Editing an antibody Fv against a Nocardia carrier domain

A lone tryptophan, flanked by acidic residues in a loop, marks the site on the target, a carrier domain-containing protein from Nocardia asteroides. All structures here are computed, and outcomes reflect predicted interface quality rather than measured affinity.

Target sequence: MTHAELVSKLVEILGEVTEGAVPPNVDTTGPQSIRALKLTSVKLLAFMVEVEDVLGIEWDDDMAPDTTASFEALAGYIYRQQQEAGAR

Starting Fv: VH: QVQLVQSGAEVKKPGASVKVSCKASGYPSYFVVIQWVRQAPGQGLEWMGEILYIPNYVEYTENFKDRVTMTRDTSTSTVYMELSSLRSEDTAVYYCARFELESKPNGIVGVWGQGTLVTVSS VL: DIQMTQSPSSLSASVGDRVTITCGASENLYGQVNWYQQKPGKAPKLLIYGNNKLEDGVPSRFSGSGSGTDFTLTISSLQPEDFATYYCQNTYRPPGTFGQGTKVEIK

Here is the predicted structure of the unmutated complex.
């Protein structure tokens, strides 16, 4: 998937996990676009689990803390992991 | 069943730091939230912040964000809360609480550590 | 920050009484409220999550209800082991603020 397609998919998943509290037109720009939503850790955890299931990725132990702060950073992380899996 | 065991009581001077540990026993899942909550003598519960094991995500109350650091060590199933620039009003029992998701999305198992008394006195 | 206001701050009751404790939030929580029991010298214990869902091992005499900004913990028939302090917690968004607590004492 492209980076832009990943951002769109992440918004879709987050909307489902939050039962519509995060709308499809949420602002995805900026380095804090997820953190600014002030999700509970339970909702963030449910989101990360669903992303793993839908996109077939594995979360690294050493993932940088700000990776989950924004849609752009998270999409970039997933994009790079998908490129590495494809190269193998 | 997971149990949480916290490190022992601490006596500190104003201006010092304290680091409290919270170790999960058993075979804990890493799809959990650990919250830190404190209780001053004779007072209610005050939420300080929370951490996920994976990804390494933290959120702090605004009052504490400049003085608190929460970290985890997945290899030992331990989380840590460090509070710096201690003041007398930081005297409290500090609790870790572990919340595990079971079945979507409303199943929750909550377990608390025994508490750690931190006394700040000159 | 969401403020949680518990009422009453204390009450006296007898074994067998029906006890109600209320918790008002400064904004809509969409049912994201937990209730805890704490006995002196012990850690809190989760009773109710998501407004009205009973934690495993908690007796059915405990129930949660409410919506919007107004939530209630009910003990249908108070037992000797229920004399404790009870807290509500906002679980809708950080910070996960607690009510100030309600102490339930024997009459």
């Amino acid at each position: 998937m492209t980076h832009a397609e990943l951002v769109s998919k992440l918004v879709e998943i987050l909307g489902e996990v939050t039962e519509g509290a995060v709308p499809p037109n949420v602002d995805t720009t900026g380095p804090q676009s997820i953190r600014a939503l002030k999700l509970t850790s339970v909702k963030l955890l449910a989101f990360m689990v669903e992303v793993e299931d839908v996109l077939g990725i594995e979360w690294d132990d050493d993932m940088a803390p700000d990776t989950t702060a924004s849609f752009e950073a998270l999409a970039g992380y997933i994009y790079r992991q998908q490129q590495e899996a494809g190269a193998r | 069943q997971v149990q949480l065991v916290q490190s022992g009581a601490e006596v500190k001077k104003p201006g010092a730091s304290v680091k409290v540990s919270c170790k999960a026993s058993g075979y804990p899942s890493y799809f959990v939230v650990i919250q830190w909550v404190r209780q001053a003598p004779g007072q209610g519960l005050e939420w300080m912040g929370e951490i996920l094991y994976i990804p390494n995500y933290v959120e702090y109350t605004e009052n504490f964000k400049d003085r608190v650091t929460m970290t985890r060590d997945t290899s030992t199933s331990t989380v840590y809360m460090e509070l710096s620039s201690l003041r007398s009003e930081d005297t409290a029992v500090y609790y870790c609480a572990r919340f595990e998701l079971e079945s979507k999305p409303n199943g929750i198992v909550g377990v608390w550590g025994q508490g750690t008394l931190v006394t700040v006195s000159s | 920050d969401i403020q949680m206001t518990q009422s009453p701050s204390s009450l006296s009751a007898s074994v067998g009484d029906r006890v109600t404790i209320t918790c008002g939030a400064s904004e809509n929580l969409y049912g994201q409220v937990n209730w805890y029991q704490q006995k002196p010298g012990k850690a809190p214990k989760l009773l109710i999550y998501g407004n009205n869902k009973l934690e495993d091992g908690v007796p059915s005499r405990f129930s949660g209800s409410g919506s919007g900004t107004d939530f209630t913990l009910t003990i249908s028939s108070l037992q000797p082991e229920d004399f404790a302090t009870y807290y509500c917690q906002n679980t809708y968004r950080p910070p996960g603020t607690f009510g100030q607590g309600t102490k339930v004492e024997i009459k």

Numbering is sequential along each chain. Binder residues are marked VH or VL, and all others belong to the target. Each step applies script-chosen edits to the template, the best design so far.

Step 1. The edits are VH leucine 52 to glycine and VH tyrosine 57 to histidine, both in CDR-H2. The starting design has no reliable placement on the target, so their contacts are unknown. The variant is predicted to be a worse binder than the template and is dropped. It also lacks a dependable pose, leaving the decline unexplained.

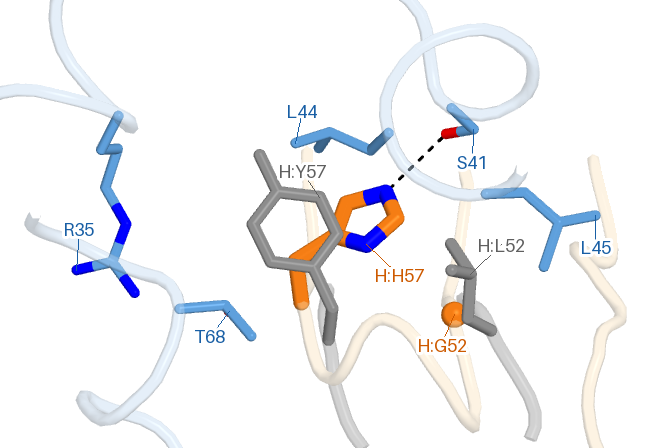
VH leucine 52 to glycine and VH tyrosine 57 to histidine near Ser41, Leu44 and Leu45, with old side chains gray, new ones orange and target residues blue. Throughout, dashed lines are the polar contacts of just the one model drawn; the description keeps to bonds found in a majority of the models.

Step 2. The edit is VH asparagine 56 to phenylalanine, in CDR-H2, again with no known contacts. Against the target, the modelled variant performs on par with the template. The added aromatic ring brings no settled pose, and the template stays.

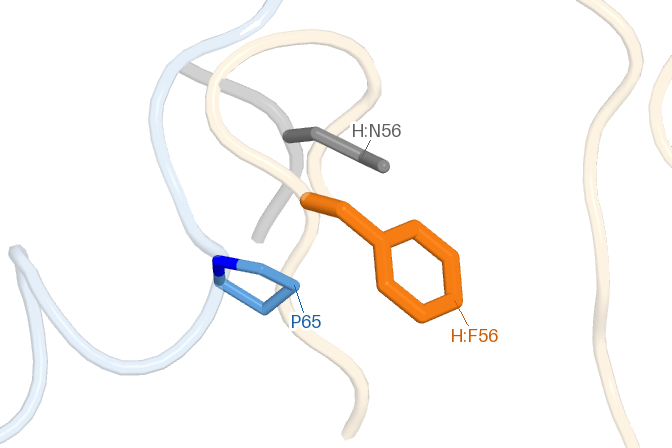
VH asparagine 56 to phenylalanine, with Pro65.

Step 3. VH glutamate 50 to asparagine in CDR-H2 comes with VL tyrosine 92 to serine in CDR-L3; neither old residue has assignable partners. The variant is expected to bind about as well as the template. Removing a charge and a ring leaves the placement uncertain, and neither edit is kept.

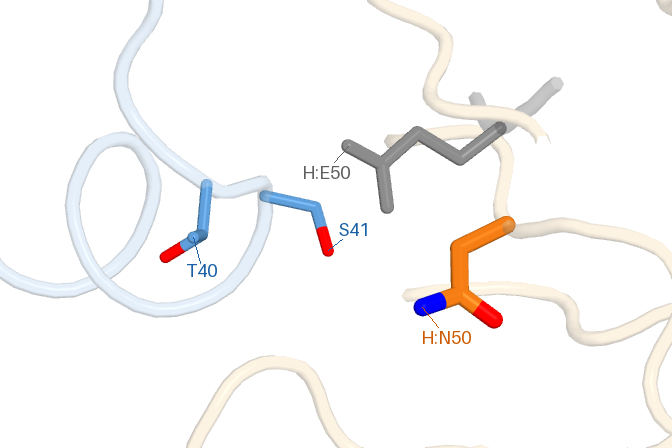
VH glutamate 50 to asparagine, with Thr40 and Ser41.

Step 4. VH proline 55 to leucine removes a backbone constraint from CDR-H2, where contacts remain undefined. The edit has a neutral influence on predicted binding. No trustworthy pose emerges, and the starting design remains the template.

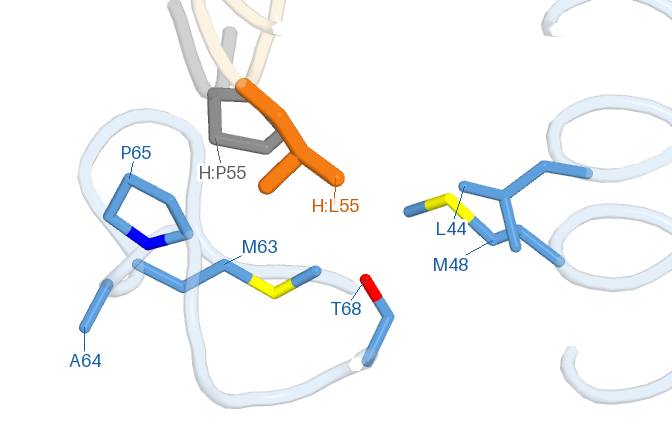
VH proline 55 to leucine near Met48, Met63 and Pro65, with the old binder laid onto the new pose.

Step 5. The edits are VH lysine 104 to proline and VH proline 105 to threonine, in CDR-H3, with no established contacts beforehand. The complex is predicted to hold together more tightly than the template's, and both edits carry forward. A credible pose appears, in which both new residues graze Val42 and Lys43, and VH Pro104 also brushes Ala46. Such light contacts suggest an indirect benefit: moving the proline may reshape the loop, or removing the lysine may ease repulsion from Lys43. Neither edit can be credited alone.

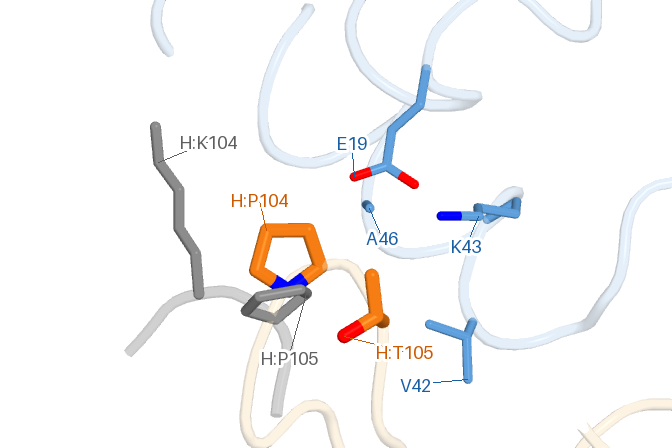
VH lysine 104 to proline and VH proline 105 to threonine near Val42, Lys43 and Ala46, with the old binder laid onto the new pose.

Step 6. VH tyrosine 57 to phenylalanine alters a ring resting on Leu44, and VH serine 103 to phenylalanine enlarges a CDR-H3 residue that just reaches Val42. Predicted binding deteriorates, and both edits are discarded. The pose becomes uncertain again, perhaps because the new CDR-H3 ring crowds the target helix, though the missing tyrosine hydroxyl could also matter.

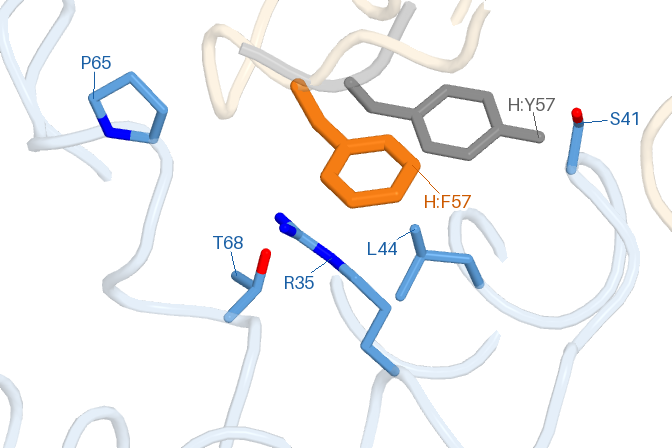
VH tyrosine 57 to phenylalanine, with Arg35, Ser41 and Leu44.

Step 7. VH leucine 101 to glycine in CDR-H3 accompanies VL arginine 93 to glycine in CDR-L3. The leucine lies against Val42 and Leu45, the arginine against Thr40. The variant is computed to be a worse binder than the template and is set aside. It has no reliable pose, plausibly because the glycines both remove packing surface and loosen their loops.

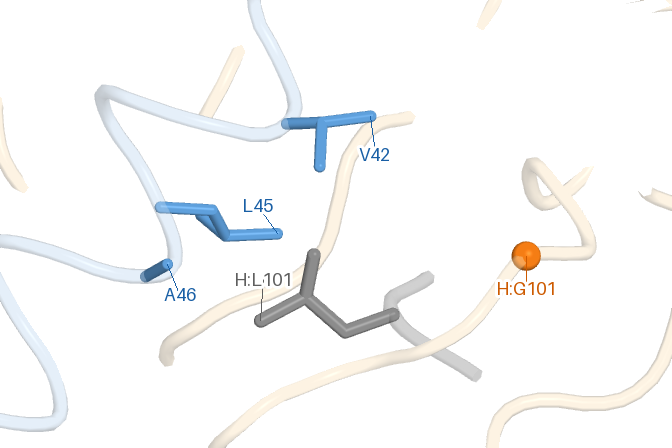
VH leucine 101 to glycine near Val42, Leu45 and Ala46, with the variant laid onto the earlier pose.

Step 8. The edits are VH phenylalanine 31 to lysine, in CDR-H1, and VH leucine 101 to valine. The phenylalanine contacts Met48, Val49 and Trp59, and the leucine Val42 and Leu45. In the prediction, the variant outperforms the template and replaces it. The pose shifts: VH Lys31 forms a salt bridge with Glu52, and VH Val101 sits on Leu45, Ala46 and Val49. VH Val33 and VH Glu50 gain packing around Ser41, while VH Asn56, VH Tyr57 and VH Thr74 lose contacts with Pro65, Leu44 and Asp61, respectively. A charge pair beside a compact hydrophobic side chain probably suits this helix, but their contributions cannot be separated.

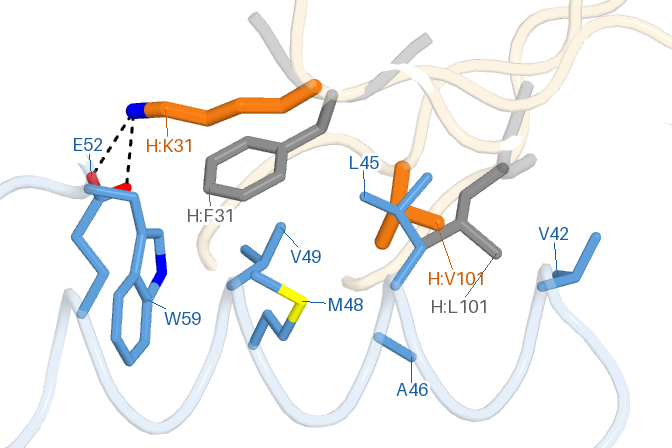
VH leucine 101 to valine and VH phenylalanine 31 to lysine, with Leu45, Val49, Glu52 and Trp59.

Step 9. VH tyrosine 57 to valine is paired with VL glutamine 32 to tyrosine in CDR-L1. The old tyrosine now only skims Arg35 and Ser41, and the glutamine lies against Lys43. The variant is predicted to bind more weakly than the template, which stays. VH Val57 brushes Pro65 and Thr68. VL Tyr32 keeps the Lys43 packing and hydrogen-bonds to the Val17 backbone, and VL Tyr92 also engages Lys43. These added contacts do not explain the decline.

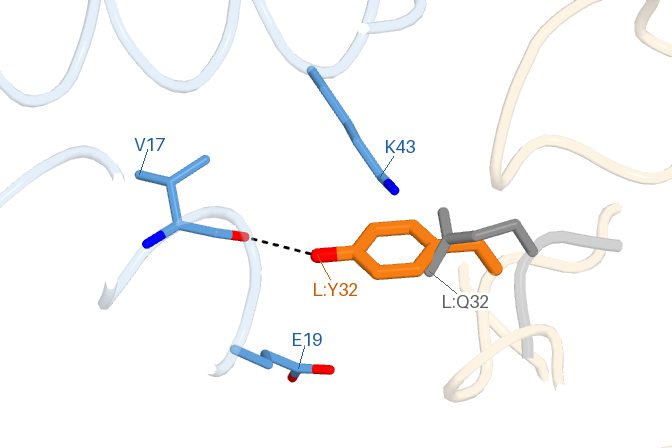
VL glutamine 32 to tyrosine, with Val17, Glu19 and Lys43.

Step 10. VH valine 101 to isoleucine enlarges the residue on Leu45, Ala46 and Val49, while VL tyrosine 92 to arginine replaces one that lightly meets Thr40. Together the edits disfavor predicted binding and are dropped. VH Ile101 loses Val49, and VL Arg92 only grazes Ala21, Lys38 and Thr40. VH Tyr57 gains Leu44, but VH Leu52 loses it and VH Pro55 leaves Pro65. The extra bulk may displace CDR-H2, or the arginine may sit poorly near positively charged Lys38.

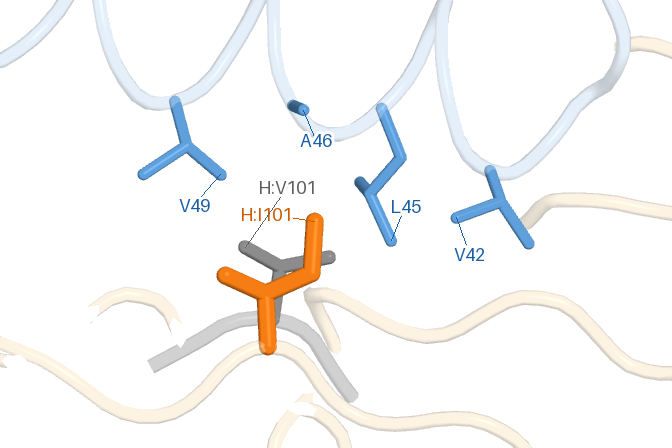
VH valine 101 to isoleucine, with Leu45, Ala46 and Val49.

Step 11. The edit is VH proline 55 to asparagine, where the proline rests against Met48, Met63, Pro65 and Thr68. Modelled binding improves, and the variant becomes the template. VH Asn55 stays against Met63 and Pro65 and hydrogen-bonds to Thr68 and the Pro65 backbone. VH Ile54 gains Met48 and Trp59, and VH Tyr30 bonds to the Trp59 backbone. The amide likely satisfies polar groups that proline cannot. Leucine, which brings no gain in step 4, also lacks such a group, although that template differs.

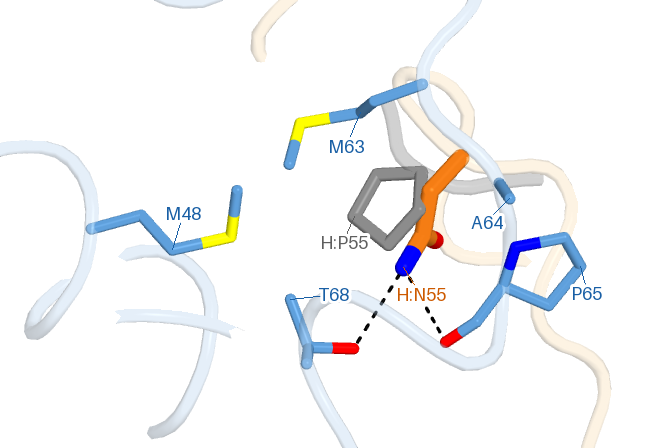
VH proline 55 to asparagine, with Met63, Pro65 and Thr68.

Step 12. The edits are VL tyrosine 30 to aspartate in CDR-L1 and VL proline 94 to valine in CDR-L3. The old residues lie on Ala21 and Thr40, respectively. The variant is expected to be a worse binder than the template and is not kept. VL Asp30 hardly reaches Ala21, and VL Val94 moves to Lys38, adding a backbone hydrogen bond. VH Tyr57 gains packing, but VH Ile54 loses Asp60 and Met63, and VH Val101 loses Val49. The VL edits may thus disturb packing across the interface.

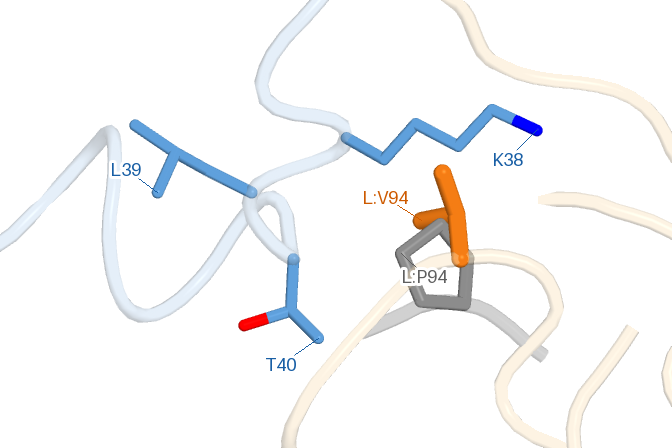
VL proline 94 to valine, with Lys38, Leu39 and Thr40.

Step 13. VH isoleucine 54 to leucine moves the branch point of a CDR-H2 side chain touching Met48, Trp59, Asp60, Asp61 and Met63. The modelled variant performs on par with the template, which is retained. VH Leu54 keeps only Trp59, suggesting that the wider contacts are not all essential.

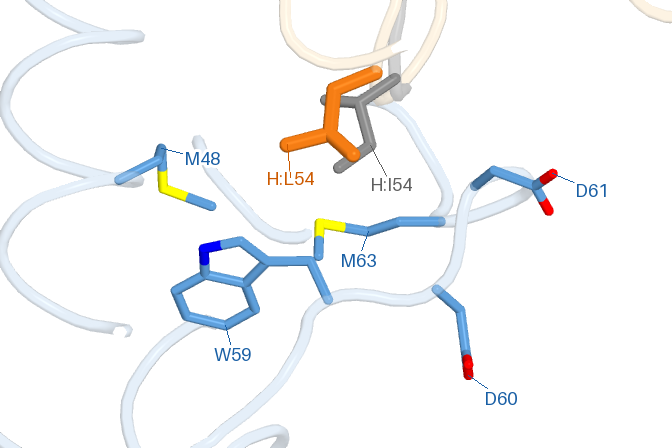
VH isoleucine 54 to leucine, with Met48, Trp59 and Met63.

Step 14. VL glutamine 32 to tyrosine now comes alone. The glutamine both lies against Lys43 and hydrogen-bonds to it. The variant is predicted to show weaker binding than the template and is discarded. VL Tyr32 keeps the packing but bonds to the Val17 backbone instead. Although the VL Tyr92 backbone picks up Lys43, VL Arg93 loses Leu37 and Lys38, and VH Ile54 loses Met63. The smaller amide probably fits better beside the lysine, consistent with step 9.

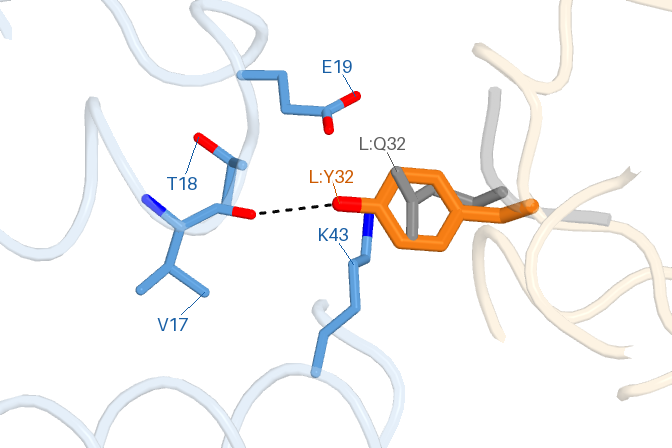
VL glutamine 32 to tyrosine, with Val17, Thr18, Glu19 and Lys43.

Step 15. The edit is VH leucine 52 to isoleucine, at a residue nestled against Leu44 and Leu45. It strongly disfavors predicted binding, and the template stays. VH Ile52 meets Ser41 and Leu44 but loses Leu45. VH Tyr30 loses its Trp59 bond and Asp61 contact, and VH Ile54 leaves Asp60. Branching next to the backbone probably fits this helix poorly and pulls neighboring residues off the tryptophan loop.

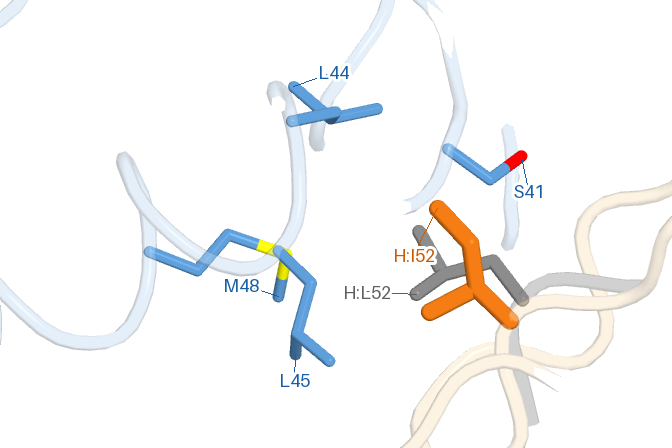
VH leucine 52 to isoleucine, with Ser41, Leu44 and Leu45.

Step 16. VH valine 33 to alanine in CDR-H1 accompanies VL glycine 96 to phenylalanine in CDR-L3. The valine covers Ser41, Val42 and Leu45; the glycine has no persistent partner. The complex is predicted to be about as tight as the template's, and neither edit is kept. In a shifted pose, VH Ala33 just reaches Leu45 and VL Phe96 takes over Val42. VH Glu50 loses packing and a backbone bond at Ser41, while VH Tyr30 rearranges along the tryptophan loop. The ring may fill space that the alanine vacates.

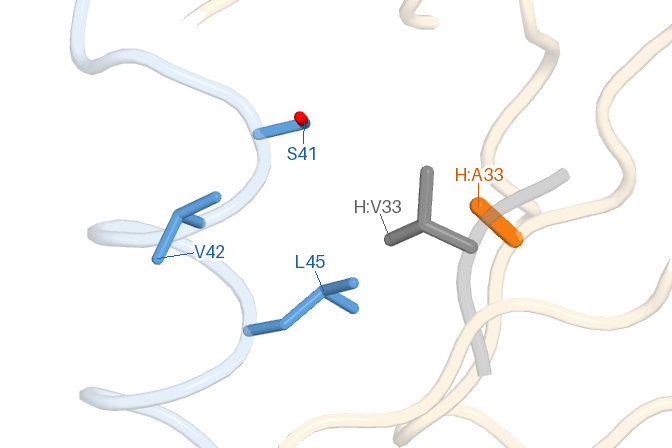
VH valine 33 to alanine, with Ser41, Val42 and Leu45.

Step 17. VH isoleucine 54 to leucine returns with VL threonine 91 to tyrosine in CDR-L3. The isoleucine spans Met48 and the tryptophan loop, and the threonine's backbone bonds to Thr40. Computed binding deteriorates sharply, so the template stays. VH Leu54 retains Trp59, Asp61 and Met63, while VL Tyr91 meets Val42 without the Thr40 bond. Bonds from VH Tyr30 to Trp59 and VL Arg93 to Leu37 also disappear. Since the leucine alone is neutral, the bulky tyrosine or the combination is the likely cause.

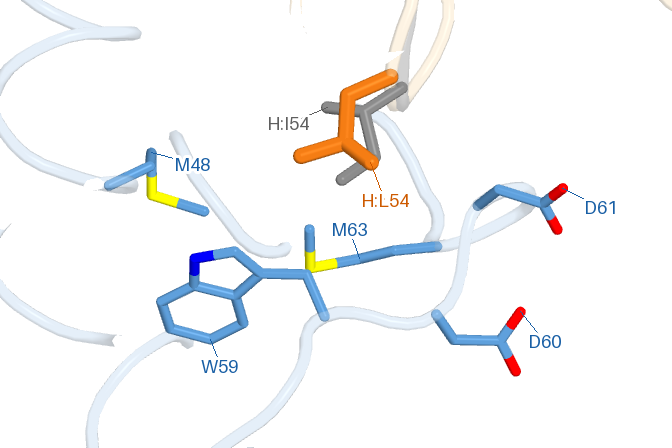
VH isoleucine 54 to leucine, with Trp59, Asp61 and Met63.

Step 18. VH isoleucine 54 to leucine is combined with VL glycine 96 to phenylalanine. As before, the isoleucine spans Met48 and the tryptophan loop, and the glycine has no regular contact. The variant is predicted to be a far worse binder than the template and is dropped. VH Leu54 keeps only Met48, and VL Phe96 lands on Thr40. VH Glu50 loses its bond to the Ser41 backbone, VH Phe99 leaves Val42, and VL Tyr30 leaves Ala21. Comparison with step 16 suggests that the ring lacks room while VH Val33 remains, though it is never tested alone.

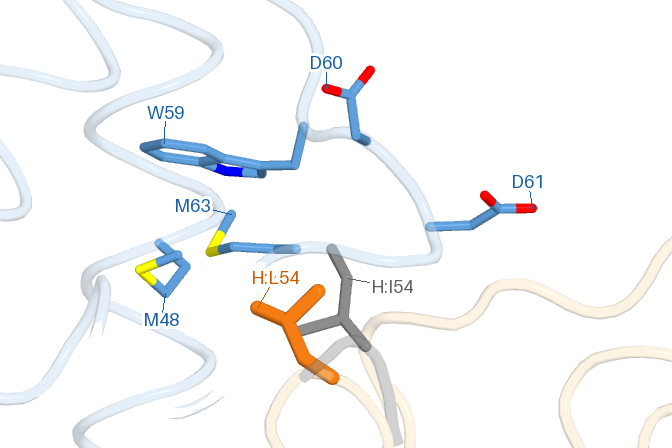
VH isoleucine 54 to leucine, with Met48, Trp59 and Asp60.

The best design overall is the step 11 variant, predicted to bind far better than the start, with moderate confidence in its interface. Its new residues are VH Lys31, VH Asn55, VH Val101, VH Pro104 and VH Thr105.

Final Fv: VH: QVQLVQSGAEVKKPGASVKVSCKASGYPSYKVVIQWVRQAPGQGLEWMGEILYINNYVEYTENFKDRVTMTRDTSTSTVYMELSSLRSEDTAVYYCARFEVESPTNGIVGVWGQGTLVTVSS VL: DIQMTQSPSSLSASVGDRVTITCGASENLYGQVNWYQQKPGKAPKLLIYGNNKLEDGVPSRFSGSGSGTDFTLTISSLQPEDFATYYCQNTYRPPGTFGQGTKVEIK

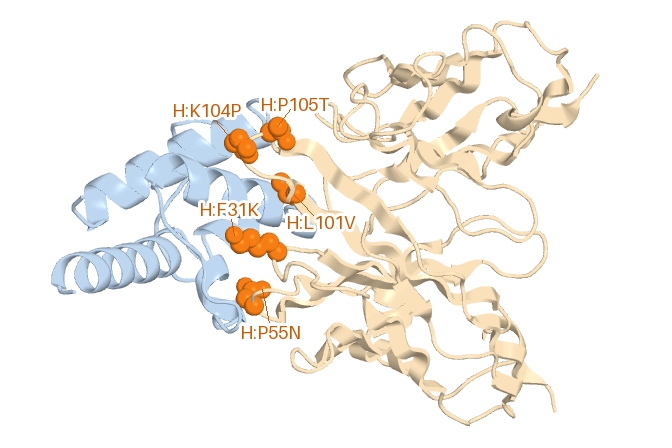
The whole final complex, with the target pale blue, the binder pale orange and side chains that differ from the start as orange spheres.

The predictions favor closely fitted hydrophobic side chains on the helix from Val42 to Val49: leucine at VH 52 and valine at VH 101, supported by VH Val33 and VH Phe99. Beside Trp59, VH 54 accepts isoleucine or, as a lone edit, leucine. Polar partners surround this core. The clearest case is asparagine at VH 55, bonding to Pro65 and Thr68. VH Lys31 pairs with Glu52, VL Gln32 with Lys43, VH Glu50 with Ser41, and VH Tyr30 with the Trp59 backbone. Proline and threonine at VH 104 and 105 are favored as a pair, possibly for loop shape.

The predictions disfavor isoleucine at VH 52 and tyrosine at VL 32. Less directly, paired edits argue against glycine at packing positions and against new aromatic bulk near Thr40 and Val42, unless a neighboring side chain shrinks to make room.